Interviewer: We start from an antibody Fv against TorD, a putative chaperone from Luteococcus.

The target sequence: MSVETDEEGMARSAAALRVLSTFVSAPAKAEVLDRIRSAEWLEGWPMERTEVCRAGLDLWARSAEVGEDADAVAADHARLVGGPGRVAVHPYESVHRSVEGLLFDEQTLEVRAAYAEFGLAAPHLNRAPDDHLSLELEFVAKLSERWLDATTDQERMRLASGRERFLAEHLLQWGPNFFDALGRDAGTHFHHGLALLGVDTLVQLGAGAQP

The starting design: VH: DVQLQESGPSLVKPSQTLSLTCSVTGDSVLAMRSSWIRKFPGNRLEYMGYVSFLGNIYYNPSLKSRISITRDTSKNQYYLDLNSVTTEDTATYYCANPQDDYWGQGTLVTVSA VL: DIVLTQSPATLSVTPGNSVSLSCRASQSVDDRLHWYQQKSHESPRLLIKFVTMLESGIPSRFSGSGSGTDFTLSINSVETEDFGMYFCQQDYDGVGTFGGGTKLEIK

The two are predicted to dock like this:
Amino acid sequence: MSVETDEEGMARSAAALRVLSTFVSAPAKAEVLDRIRSAEWLEGWPMERTEVCRAGLDLWARSAEVGEDADAVAADHARLVGGPGRVAVHPYESVHRSVEGLLFDEQTLEVRAAYAEFGLAAPHLNRAPDDHLSLELEFVAKLSERWLDATTDQERMRLASGRERFLAEHLLQWGPNFFDALGRDAGTHFHHGLALLGVDTLVQLGAGAQP
Amino acid sequence: DVQLQESGPSLVKPSQTLSLTCSVTGDSVLAMRSSWIRKFPGNRLEYMGYVSFLGNIYYNPSLKSRISITRDTSKNQYYLDLNSVTTEDTATYYCANPQDDYWGQGTLVTVSA
Amino acid sequence: DIVLTQSPATLSVTPGNSVSLSCRASQSVDDRLHWYQQKSHESPRLLIKFVTMLESGIPSRFSGSGSGTDFTLSINSVETEDFGMYFCQQDYDGVGTFGGGTKLEIK
């Protein structure tokens, strides 16, 4: 398998993961929403076109067709993941995986340690949990980008190993189920499409990580 | 336009398995919460189960020992099997994605000796 | 199981008047309460999701309110096409459950 093929896959997944992280973290604003639902932008989506991927992109096109504006998307984001208050789908790993469904549990500390291994930290350390889905998605994207920029085989191997371990032990343990629930509860075609793109991207990453 | 259509027998004998097919056009079964819902005589509705986008399957606990829901992405169909039926299973059966307001026309299945 | 109790079972109304339909849950379902309409010989139709979110294409004379265990569907100035069955549905727990329905009929 050529280095160029690996580099392309790493670059494509990093780009997709950053888009997913962005819209999990905050609602799309009007200018961004118009751009990302445009035909040109959708044709440039970085992941391989599976049936689920195409359905997600079609939902973003449909979001534009039915006139979902920035206010509708923001209200839906707040109800789904953003808060304040109770949300439909809790965006923290520890809530999905701990026995009691609590924030700041075992998974939060494991995630913090994984970030620290690569010199990274959550932006609101000790004020918000480290295991927010948007941060986990961004971490994998950052490791992928660093892999592309690495100048030694040893550094590339360390980055690839850390990325694979984090996917297997954290992001893939709950991320696909998060997006599955997000799609169930979405009130807009925009967030329904985000959910399908999220499931598809993470499933594709899991398939590439198989031994 | 998304369309759902139920097909299968209208008459099933007690103790047999009721098997229904939902054929989907206009969208992929992978992009919907593929559900089975039934309406009993007397207008009582029961959510029987669904397949999530990820492929996870959820059943009504009252049916869990008798029900199977599966899908075939190559045919864009999903299926209901309900084992060991009794006359109490006589109902109109709908395939649906109720969250997005897609419903089949419904098919009446009568369970009778 | 979460039981949804709808009242009244039958509601007779003259077109042009306003009505409210009640749905009570046996335990809190937070905001996971949805409303459906079913007319004779038709499939169900989604009206409102998550208590207050009016589905696209549904007239603005329909609205929902409530929280926790007590929910209301309101129809302002009932029209002749509004007669039929109305069901509440929760999906807070499991696959969810439906209420027993309210029949809205002409007085």
């Amino acid at each position: 398998m050529s280095v160029e093929t690996d580099e392309e896959g790493m670059a494509r997944s990093a780009a997709a993961l950053r888009v997913l992280s962005t819209f999990v973290s905050a609602p799309a604003k009007a200018e961004v929403l118009d751009r990302i639902r445009s035909a040109e932008w959708l044709e440039g989506w970085p992941m391989e076109r599976t049936e689920v991927c195409r359905a997600g992109l079609d939902l973003w096109a449909r979001s534009a067709e039915v006139g979902e504006d920035a206010d509708a998307v923001a209200a839906d984001h707040a109800r789904l993941v953003g808060g304040p208050g109770r949300v439909a789908v809790h965006p923290y790993e520890s809530v999905h995986r701990s026995v009691e469904g609590l924030l700041f549990d075992e998974q939060t500390l494991e995630v913090r340690a994984a970030y620290a291994e690569f010199g990274l930290a959550a932006p609101h350390l000790n004020r918000a949990p480290d295991d927010h889905l948007s941060l986990e998605l961004e971490f994998v994207a950052k490791l992928s980008e660093r892999w592309l920029d690495a100048t030694t085989d040893q550094e590339r191997m360390r980055l690839a190993s850390g990325r694979e371990r984090f996917l297997a032990e954290h992001l893939l343990q709950w991320g696909p189920n998060f997006f599955d629930a997000l799609g169930r509860d979405a009130g807009t075609h925009f967030h329904h499409g985000l959910a399908l793109l999220g499931v598809d991207t993470l499933v594709q990453l899991g398939a590439g990580a198989q031994p | 336009d998304v369309q759902l259509q139920e097909s299968g027998p209208s008459l099933v004998k007690p103790s047999q398995t009721l098997s229904l097919t939902c054929s989907v056009t206009g969208d992929s079964v992978l992009a919907m919460r593929s559900s089975w819902i039934r309406k009993f005589p007397g207008n009582r509705l029961e959510y029987m189960g669904y397949v999530s986008f990820l492929g996870n399957i959820y059943y009504n606990p009252s049916l869990k020992s008798r029900i199977s829901i599966t899908r075939d992405t190559s045919k864009n169909q999903y299926y209901l099997d309900l084992n060991s039926v009794t006359t109490e299973d006589t109902a109109t059966y709908y395939c649906a994605n109720p969250q997005d307001d897609y419903w089949g026309q419904g098919t009446l299945v009568t369970v009778s000796a | 199981d979460i039981v949804l109790t709808q009242s009244p079972a039958t509601l007779s109304v003259t077109p042009g008047n306003s009505v409210s339909l009640s749905c009570r849950a046996s335990q809190s379902v937070d905001d996971r309460l949805h409303w459906y309409q079913q007319k004779s010989h038709e499939s169900p139709r989604l009206l409102i999701k998550f208590v207050t979110m009016l589905e696209s294409g549904i007239p603005s004379r329909f609205s929902g309110s409530g929280s926790g265990t007590d929910f209301t569907l309101s129809i302002n100035s009932v029209e002749t096409e509004d007669f039929g069955m109305y069901f509440c549905q929760q999906d807070y727990d499991g696959v969810g459950t439906f209420g027993g329905g309210t029949k809205l009929e002409i007085k």

How does it sit?

Designer: It has no dependable placement on the target. All structures and outcomes here are computed, by comparing predicted interfaces, and none is measured. Numbering runs sequentially along each chain. Binder residues are marked heavy or light, and the others are the target's.

Interviewer: The first candidate is light R32H in CDR-L1, with no established contacts. Which way does predicted binding move?

Designer: Downward. The complex remains unsettled, so contacts offer no explanation. The starting design stays the incumbent, our best so far.

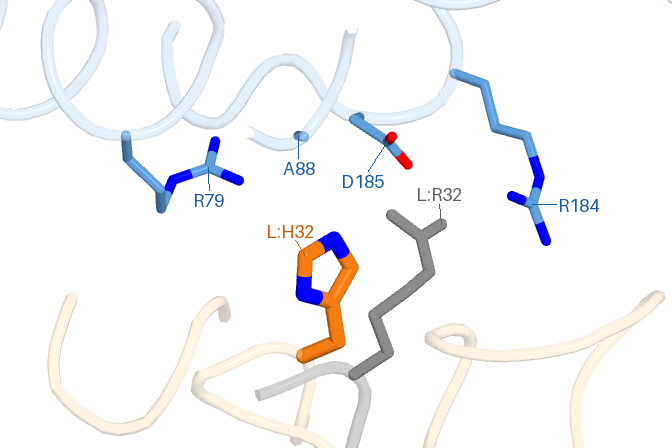
Light R32H near target R79, R184 and D185, with old side chains gray, new ones orange and target residues blue. Dashes in these pictures mark polar contacts in a single prediction; some don't hold up in repeat predictions, and the text doesn't count them.

Interviewer: Is heavy R33Y/Q99T with light D30Y, again without known contacts, likely to make the binder stickier?

Designer: Yes, it's predicted to be far stickier, and becomes the incumbent. A definite pose appears. Heavy Y33 in CDR-H1 hydrogen-bonds to D180 and lies against R184, which heavy T99 grazes. Light Y30 rests on R86. Tyrosine rings plausibly suit these arginines, though the mutations share the credit.

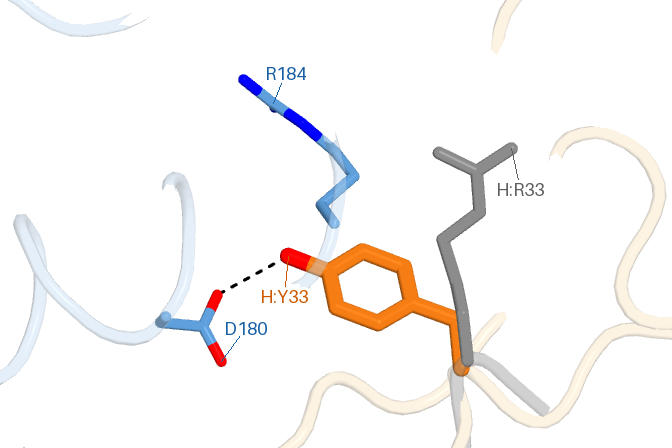
Heavy R33Y with target D180 and R184.

Interviewer: Take heavy A31Q/F53T/D100G with light D31N. Heavy F53 in CDR-H2 covers D180, G183, R184 and L196. Heavy A31 and D100 only skim the target around H192, and light D31 has no steady partner. Improvement or liability?

Designer: A large predicted liability, with no reliable pose left. Threonine may be too small and polar to cover L196, but any of these mutations could contribute.

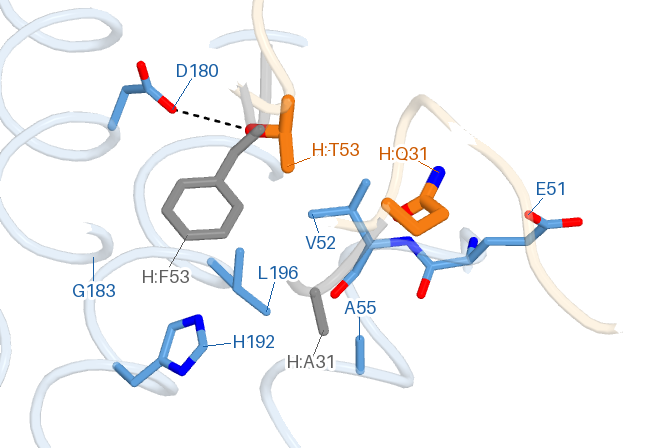
Heavy F53T/A31Q with target residues including A55, D180, G183 and L196.

Interviewer: Light M53 in CDR-L2 leans on R79. What would you anticipate from light M53Q?

Designer: A steep predicted decline. Glutamine only brushes R79 and G187, and heavy Y33 loses D180. A polar amide may pack less well than methionine here, with effects across the interface.

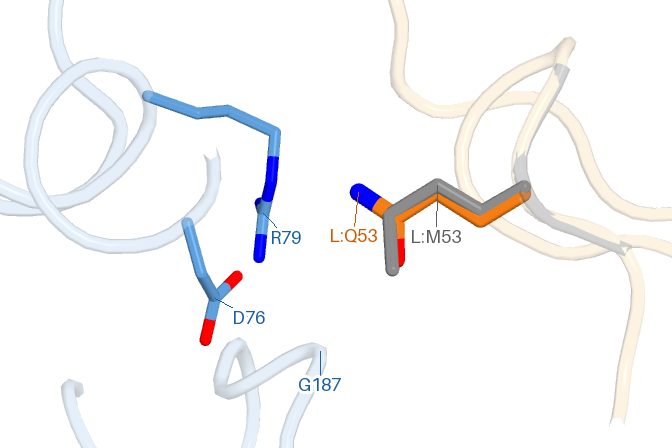
Light M53Q with target D76, R79 and G187, the old binder overlaid on the new pose.

Interviewer: Now heavy L30E/N56K with light R32H/Y92D. Heavy L30 touches E51 and V52, and heavy N56 grazes N177. Light R32 salt-bridges D185 but sits near the likewise positive R184, while light Y92 has no steady contact. Where does predicted binding go?

Designer: Upward, giving a new incumbent. Light D92 in CDR-L3 salt-bridges R86, and light H32 rests against D185. Heavy K56 hydrogen-bonds to N177 and heavy Y50 to R184, while heavy E30 keeps just a trace of V52 contact. Better charge matching probably helps, even with light M53 leaving R79. Light R32H hurt alone earlier, so either context matters or its companions compensate.

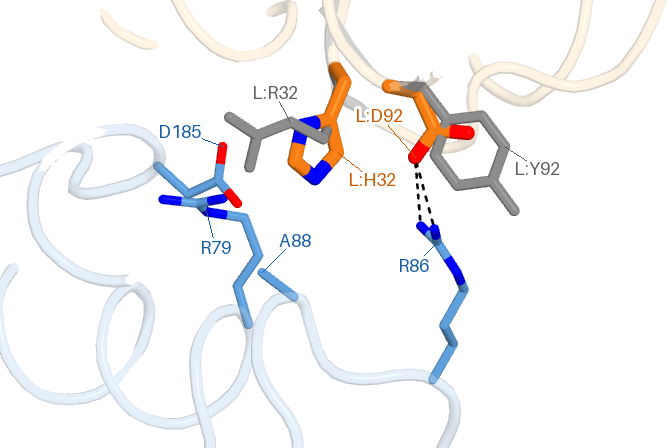
Light R32H/Y92D with target R79, R86 and D185, the old binder overlaid on the new pose.

Interviewer: Heavy S28 in CDR-H1 touches E51. Is heavy S28Y likely to be stickier?

Designer: No, predicted binding is about unchanged, and the incumbent stays. Tyrosine meets the same glutamate, so its bulk apparently adds little.

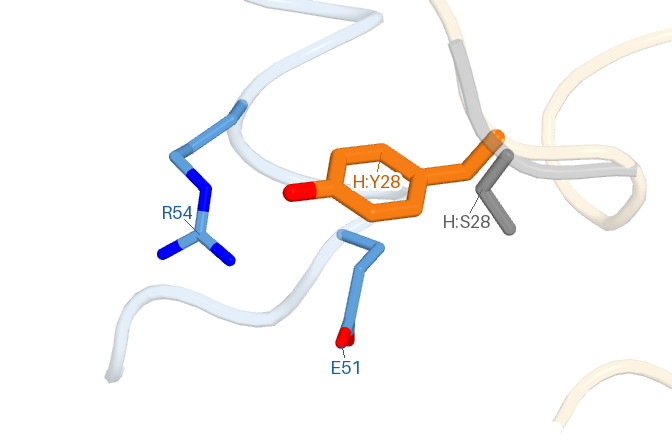
Heavy S28Y with target E51 and R54.

Interviewer: Light Y30 lies against R86. Does light Y30D help or hurt?

Designer: It hurts predicted binding, although aspartate keeps the contact and adds a salt bridge. R86 already pairs with light D92, so a ring may serve it better than another acid.

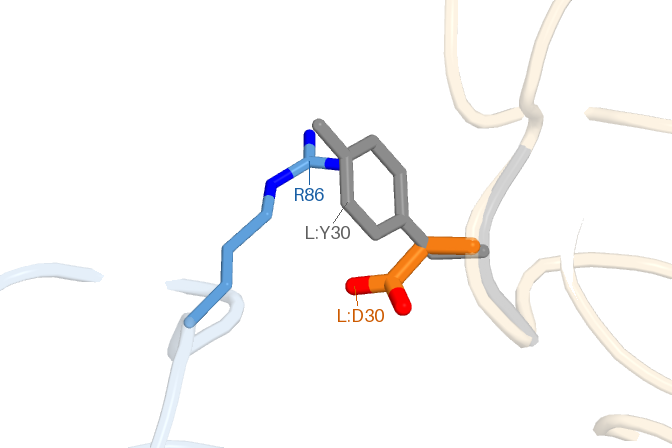
Light Y30D with target R86.

Interviewer: Heavy F53 currently covers D180, G183 and L196. What do you expect from heavy F53L?

Designer: A predicted improvement, and it becomes the incumbent. Leucine retains D180 and L196, and its backbone hydrogen-bonds to D180. Heavy Y33 gains G183 and a bond to the R184 backbone, though heavy L54 loses V199. A smaller but still hydrophobic side chain seems to let the tyrosine settle in.

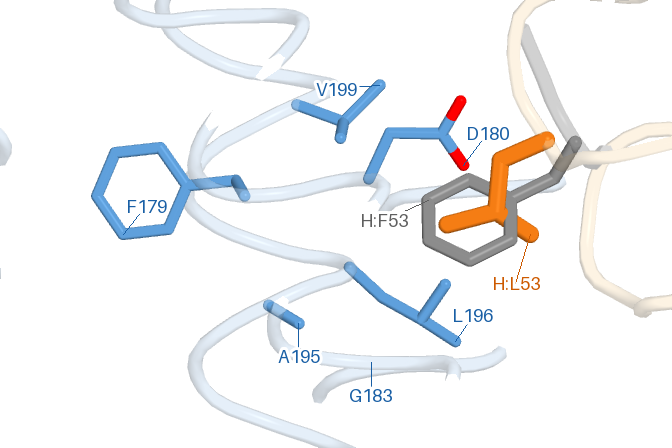
Heavy F53L with target residues including D180, G183, L196 and V199.

Interviewer: Consider heavy L54F/K56R with light Y30T/D31Q. Heavy L54 sits against P176, N177 and D180, and heavy K56 skims the latter two. Light Y30 meets R86, and light D31 meets R79. Which way does the prediction move?

Designer: Sharply downward, and the placement becomes uncertain. Crowding in CDR-H2 or losing the ring beside R86 could be responsible, but these can't be separated.

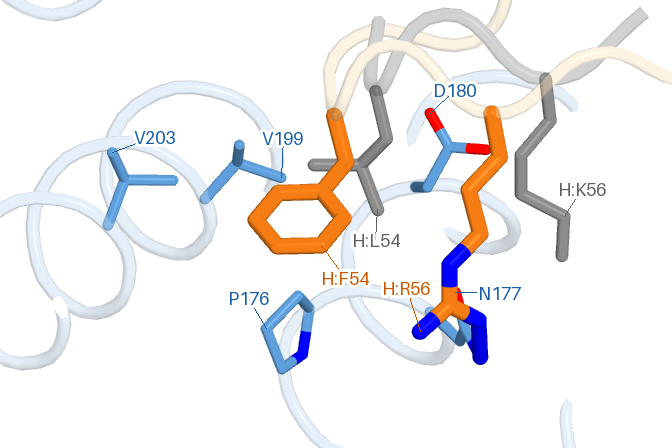
Heavy L54F/K56R with target P176, N177, D180, V199 and V203.

Interviewer: Next is heavy S28D/Y50F with light F50H/V95A. Heavy S28 touches E51, while heavy Y50 and the light V95 backbone hydrogen-bond to R184. Light F50 spans R79 and D185 through G187. Likely stickier?

Designer: No, predicted to be less sticky. Heavy D28 puts an acid beside E51, and heavy F50 loses its hydrogen bond, while light A95 keeps its own. Light H50 bonds to R79 and the D185 backbone but gives up A186 and G187. Repulsion and reduced coverage are plausible causes.

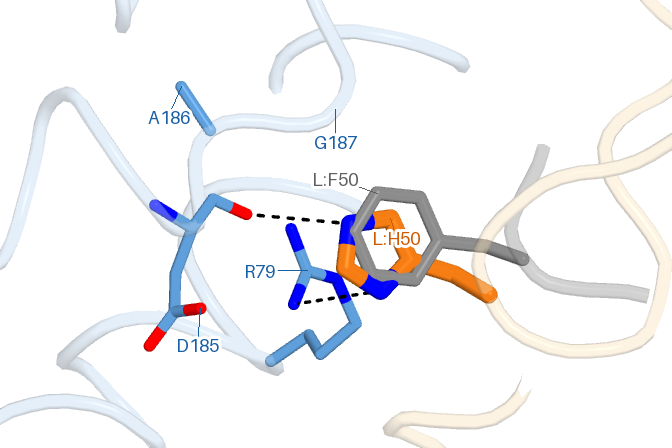
Light F50H with target R79, D185, A186 and G187.

Interviewer: On that same stretch, is light F50Y a gain or a liability?

Designer: Neither in the prediction, so it isn't kept. Tyrosine retains most of the packing, loses A186 and bonds to the D185 backbone, perhaps an even trade.

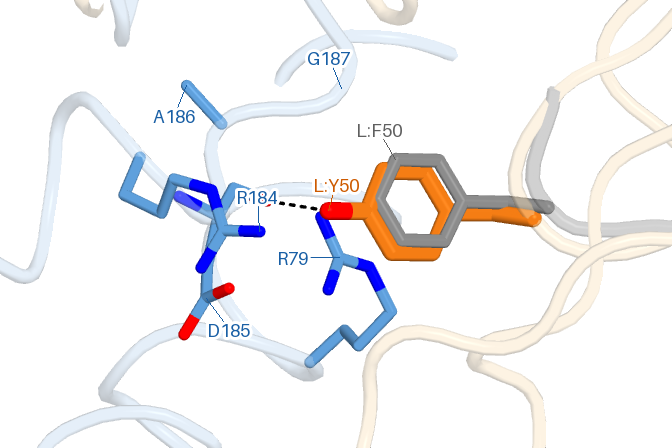
Light F50Y with target R79 and R184 through G187.

Interviewer: What would you anticipate from heavy S28H/Y50F with light S56K? Heavy S28 touches E51, heavy Y50 bonds to R184, and light S56 grazes V66.

Designer: Essentially no predicted change, so the incumbent holds. Heavy H28 hydrogen-bonds to E51, light K56 settles against V66, and heavy F50 still lies along R184. The lost hydroxyl is either dispensable or offset by those gains.

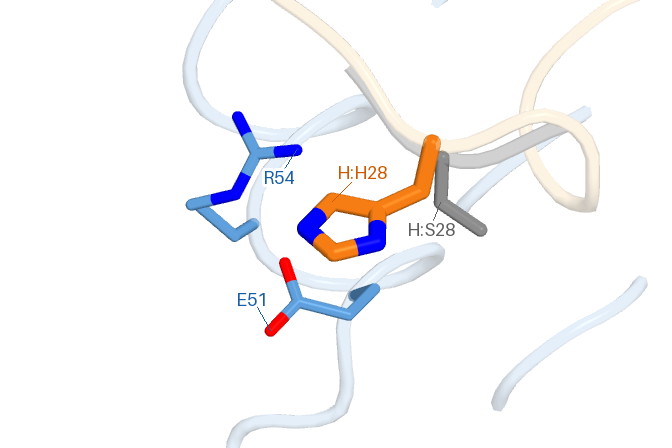
Heavy S28H with target E51 and R54.

Interviewer: Take heavy Y33F/Y50F/S52P with light F50Y. Heavy Y33 bonds to the D180 and R184 backbones, heavy Y50 to R184, and heavy S52 to D180. Light F50 covers R79 and D185 through G187. Where does predicted binding head?

Designer: Far downward, without a trustworthy pose. Both position 50 mutations were tolerated in other candidates, so suspicion falls on heavy Y33F and S52P. Each removes a hydroxyl from around D180, and proline may also distort CDR-H2.

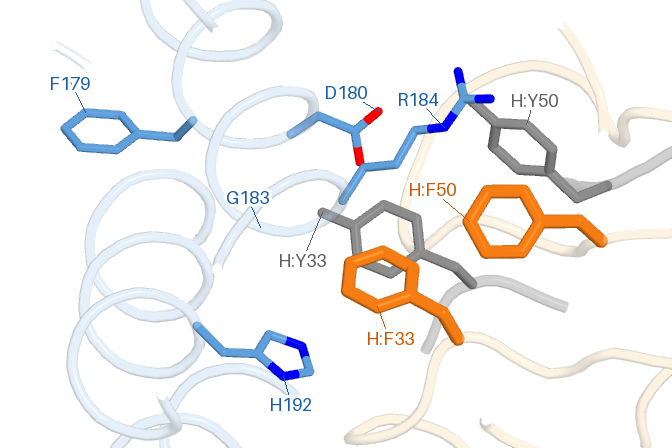
Heavy Y33F/Y50F with target residues including D180, G183 and R184.

Interviewer: Heavy L53 contacts D180 and L196, while light Y30 and D92 share R86. Would heavy L53F with light Y30D/D92E be stickier?

Designer: No, the model makes it much less sticky. Both acids salt-bridge R86, and heavy F53 takes G183 back from heavy Y33. Phenylalanine and aspartate were each the poorer choice in single comparisons, which probably explains much of this. The glutamate's share is unknown.

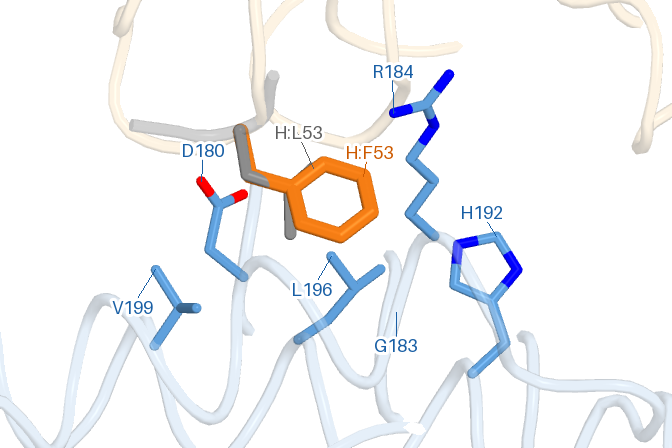
Heavy L53F with target residues including D180, G183 and L196.

Interviewer: Now heavy S28W/L54M/D100G with light V95I. Heavy S28 touches E51, heavy L54 covers P176, N177 and D180, and heavy D100 brushes H192. The light V95 backbone bonds to R184. Asset or liability?

Designer: A severe predicted liability. Heavy M54 reaches V199 and V203, but the other new residues have no steady contacts. Heavy Y33 and light I95 both lack their former bonds to R184, suggesting a shift away from that arginine, though no single mutation can be blamed.

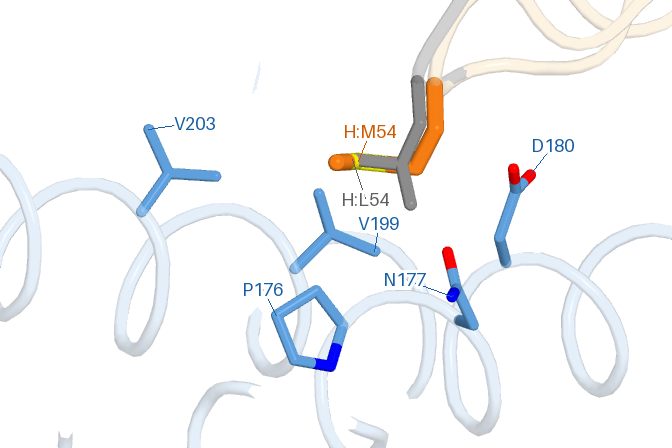
Heavy L54M with target P176, N177, D180, V199 and V203.

Interviewer: Light H32 rests against D185. What do you expect from light H32Y?

Designer: About the same predicted binding, so it isn't adopted. Tyrosine leaves D185 to touch and hydrogen-bond to R79, apparently an equivalent exchange.

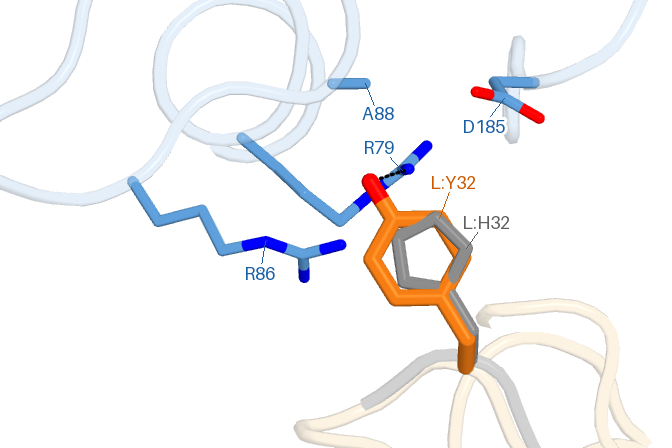
Light H32Y with target R79, R86, A88 and D185.

Interviewer: Which design comes out best?

Designer: The incumbent carrying heavy L30E/R33Y/F53L/N56K/Q99T and light D30Y/R32H/Y92D. Its modelled interface is confident, and its predicted binding far exceeds the start's.

Its sequence: VH: DVQLQESGPSLVKPSQTLSLTCSVTGDSVEAMYSSWIRKFPGNRLEYMGYVSLLGKIYYNPSLKSRISITRDTSKNQYYLDLNSVTTEDTATYYCANPTDDYWGQGTLVTVSA VL: DIVLTQSPATLSVTPGNSVSLSCRASQSVYDHLHWYQQKSHESPRLLIKFVTMLESGIPSRFSGSGSGTDFTLSINSVETEDFGMYFCQQDDDGVGTFGGGTKLEIK

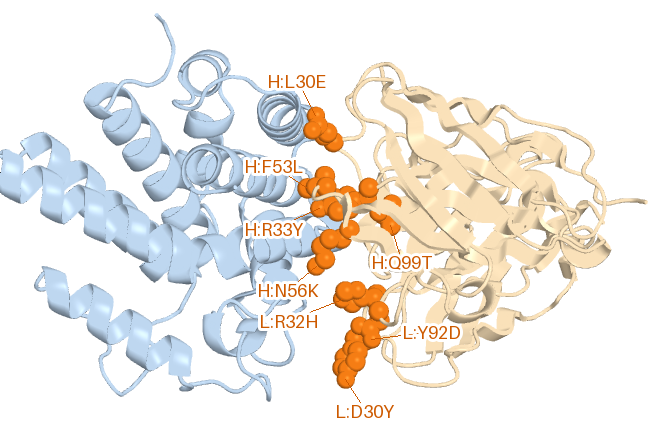
The final complex, with the target pale blue, the binder pale orange and side chains that differ from the start as orange spheres.

Interviewer: What does this target want from a binder?

Designer: The predictions favor a close fit to the helix bearing D180 and R184. That means tyrosine at heavy 33, serine at heavy 52 and leucine at heavy 53 and 54, with light D91 salt-bridging R184. The isolated evidence is clearest for leucine over phenylalanine at heavy 53.

On the light chain, they favor tyrosine at 30 and aspartate at 92 for R86, phenylalanine or tyrosine at 50, and methionine at 53 beside G187. Light 32 accepts histidine or tyrosine, and heavy 28 accepts serine or tyrosine.

They argue against glutamine at light 53, aspartate at light 30 and, less certainly, an acid facing E51 or stripping the hydroxyls around D180. An extra salt bridge or hydrogen bond is no guarantee of better predicted binding.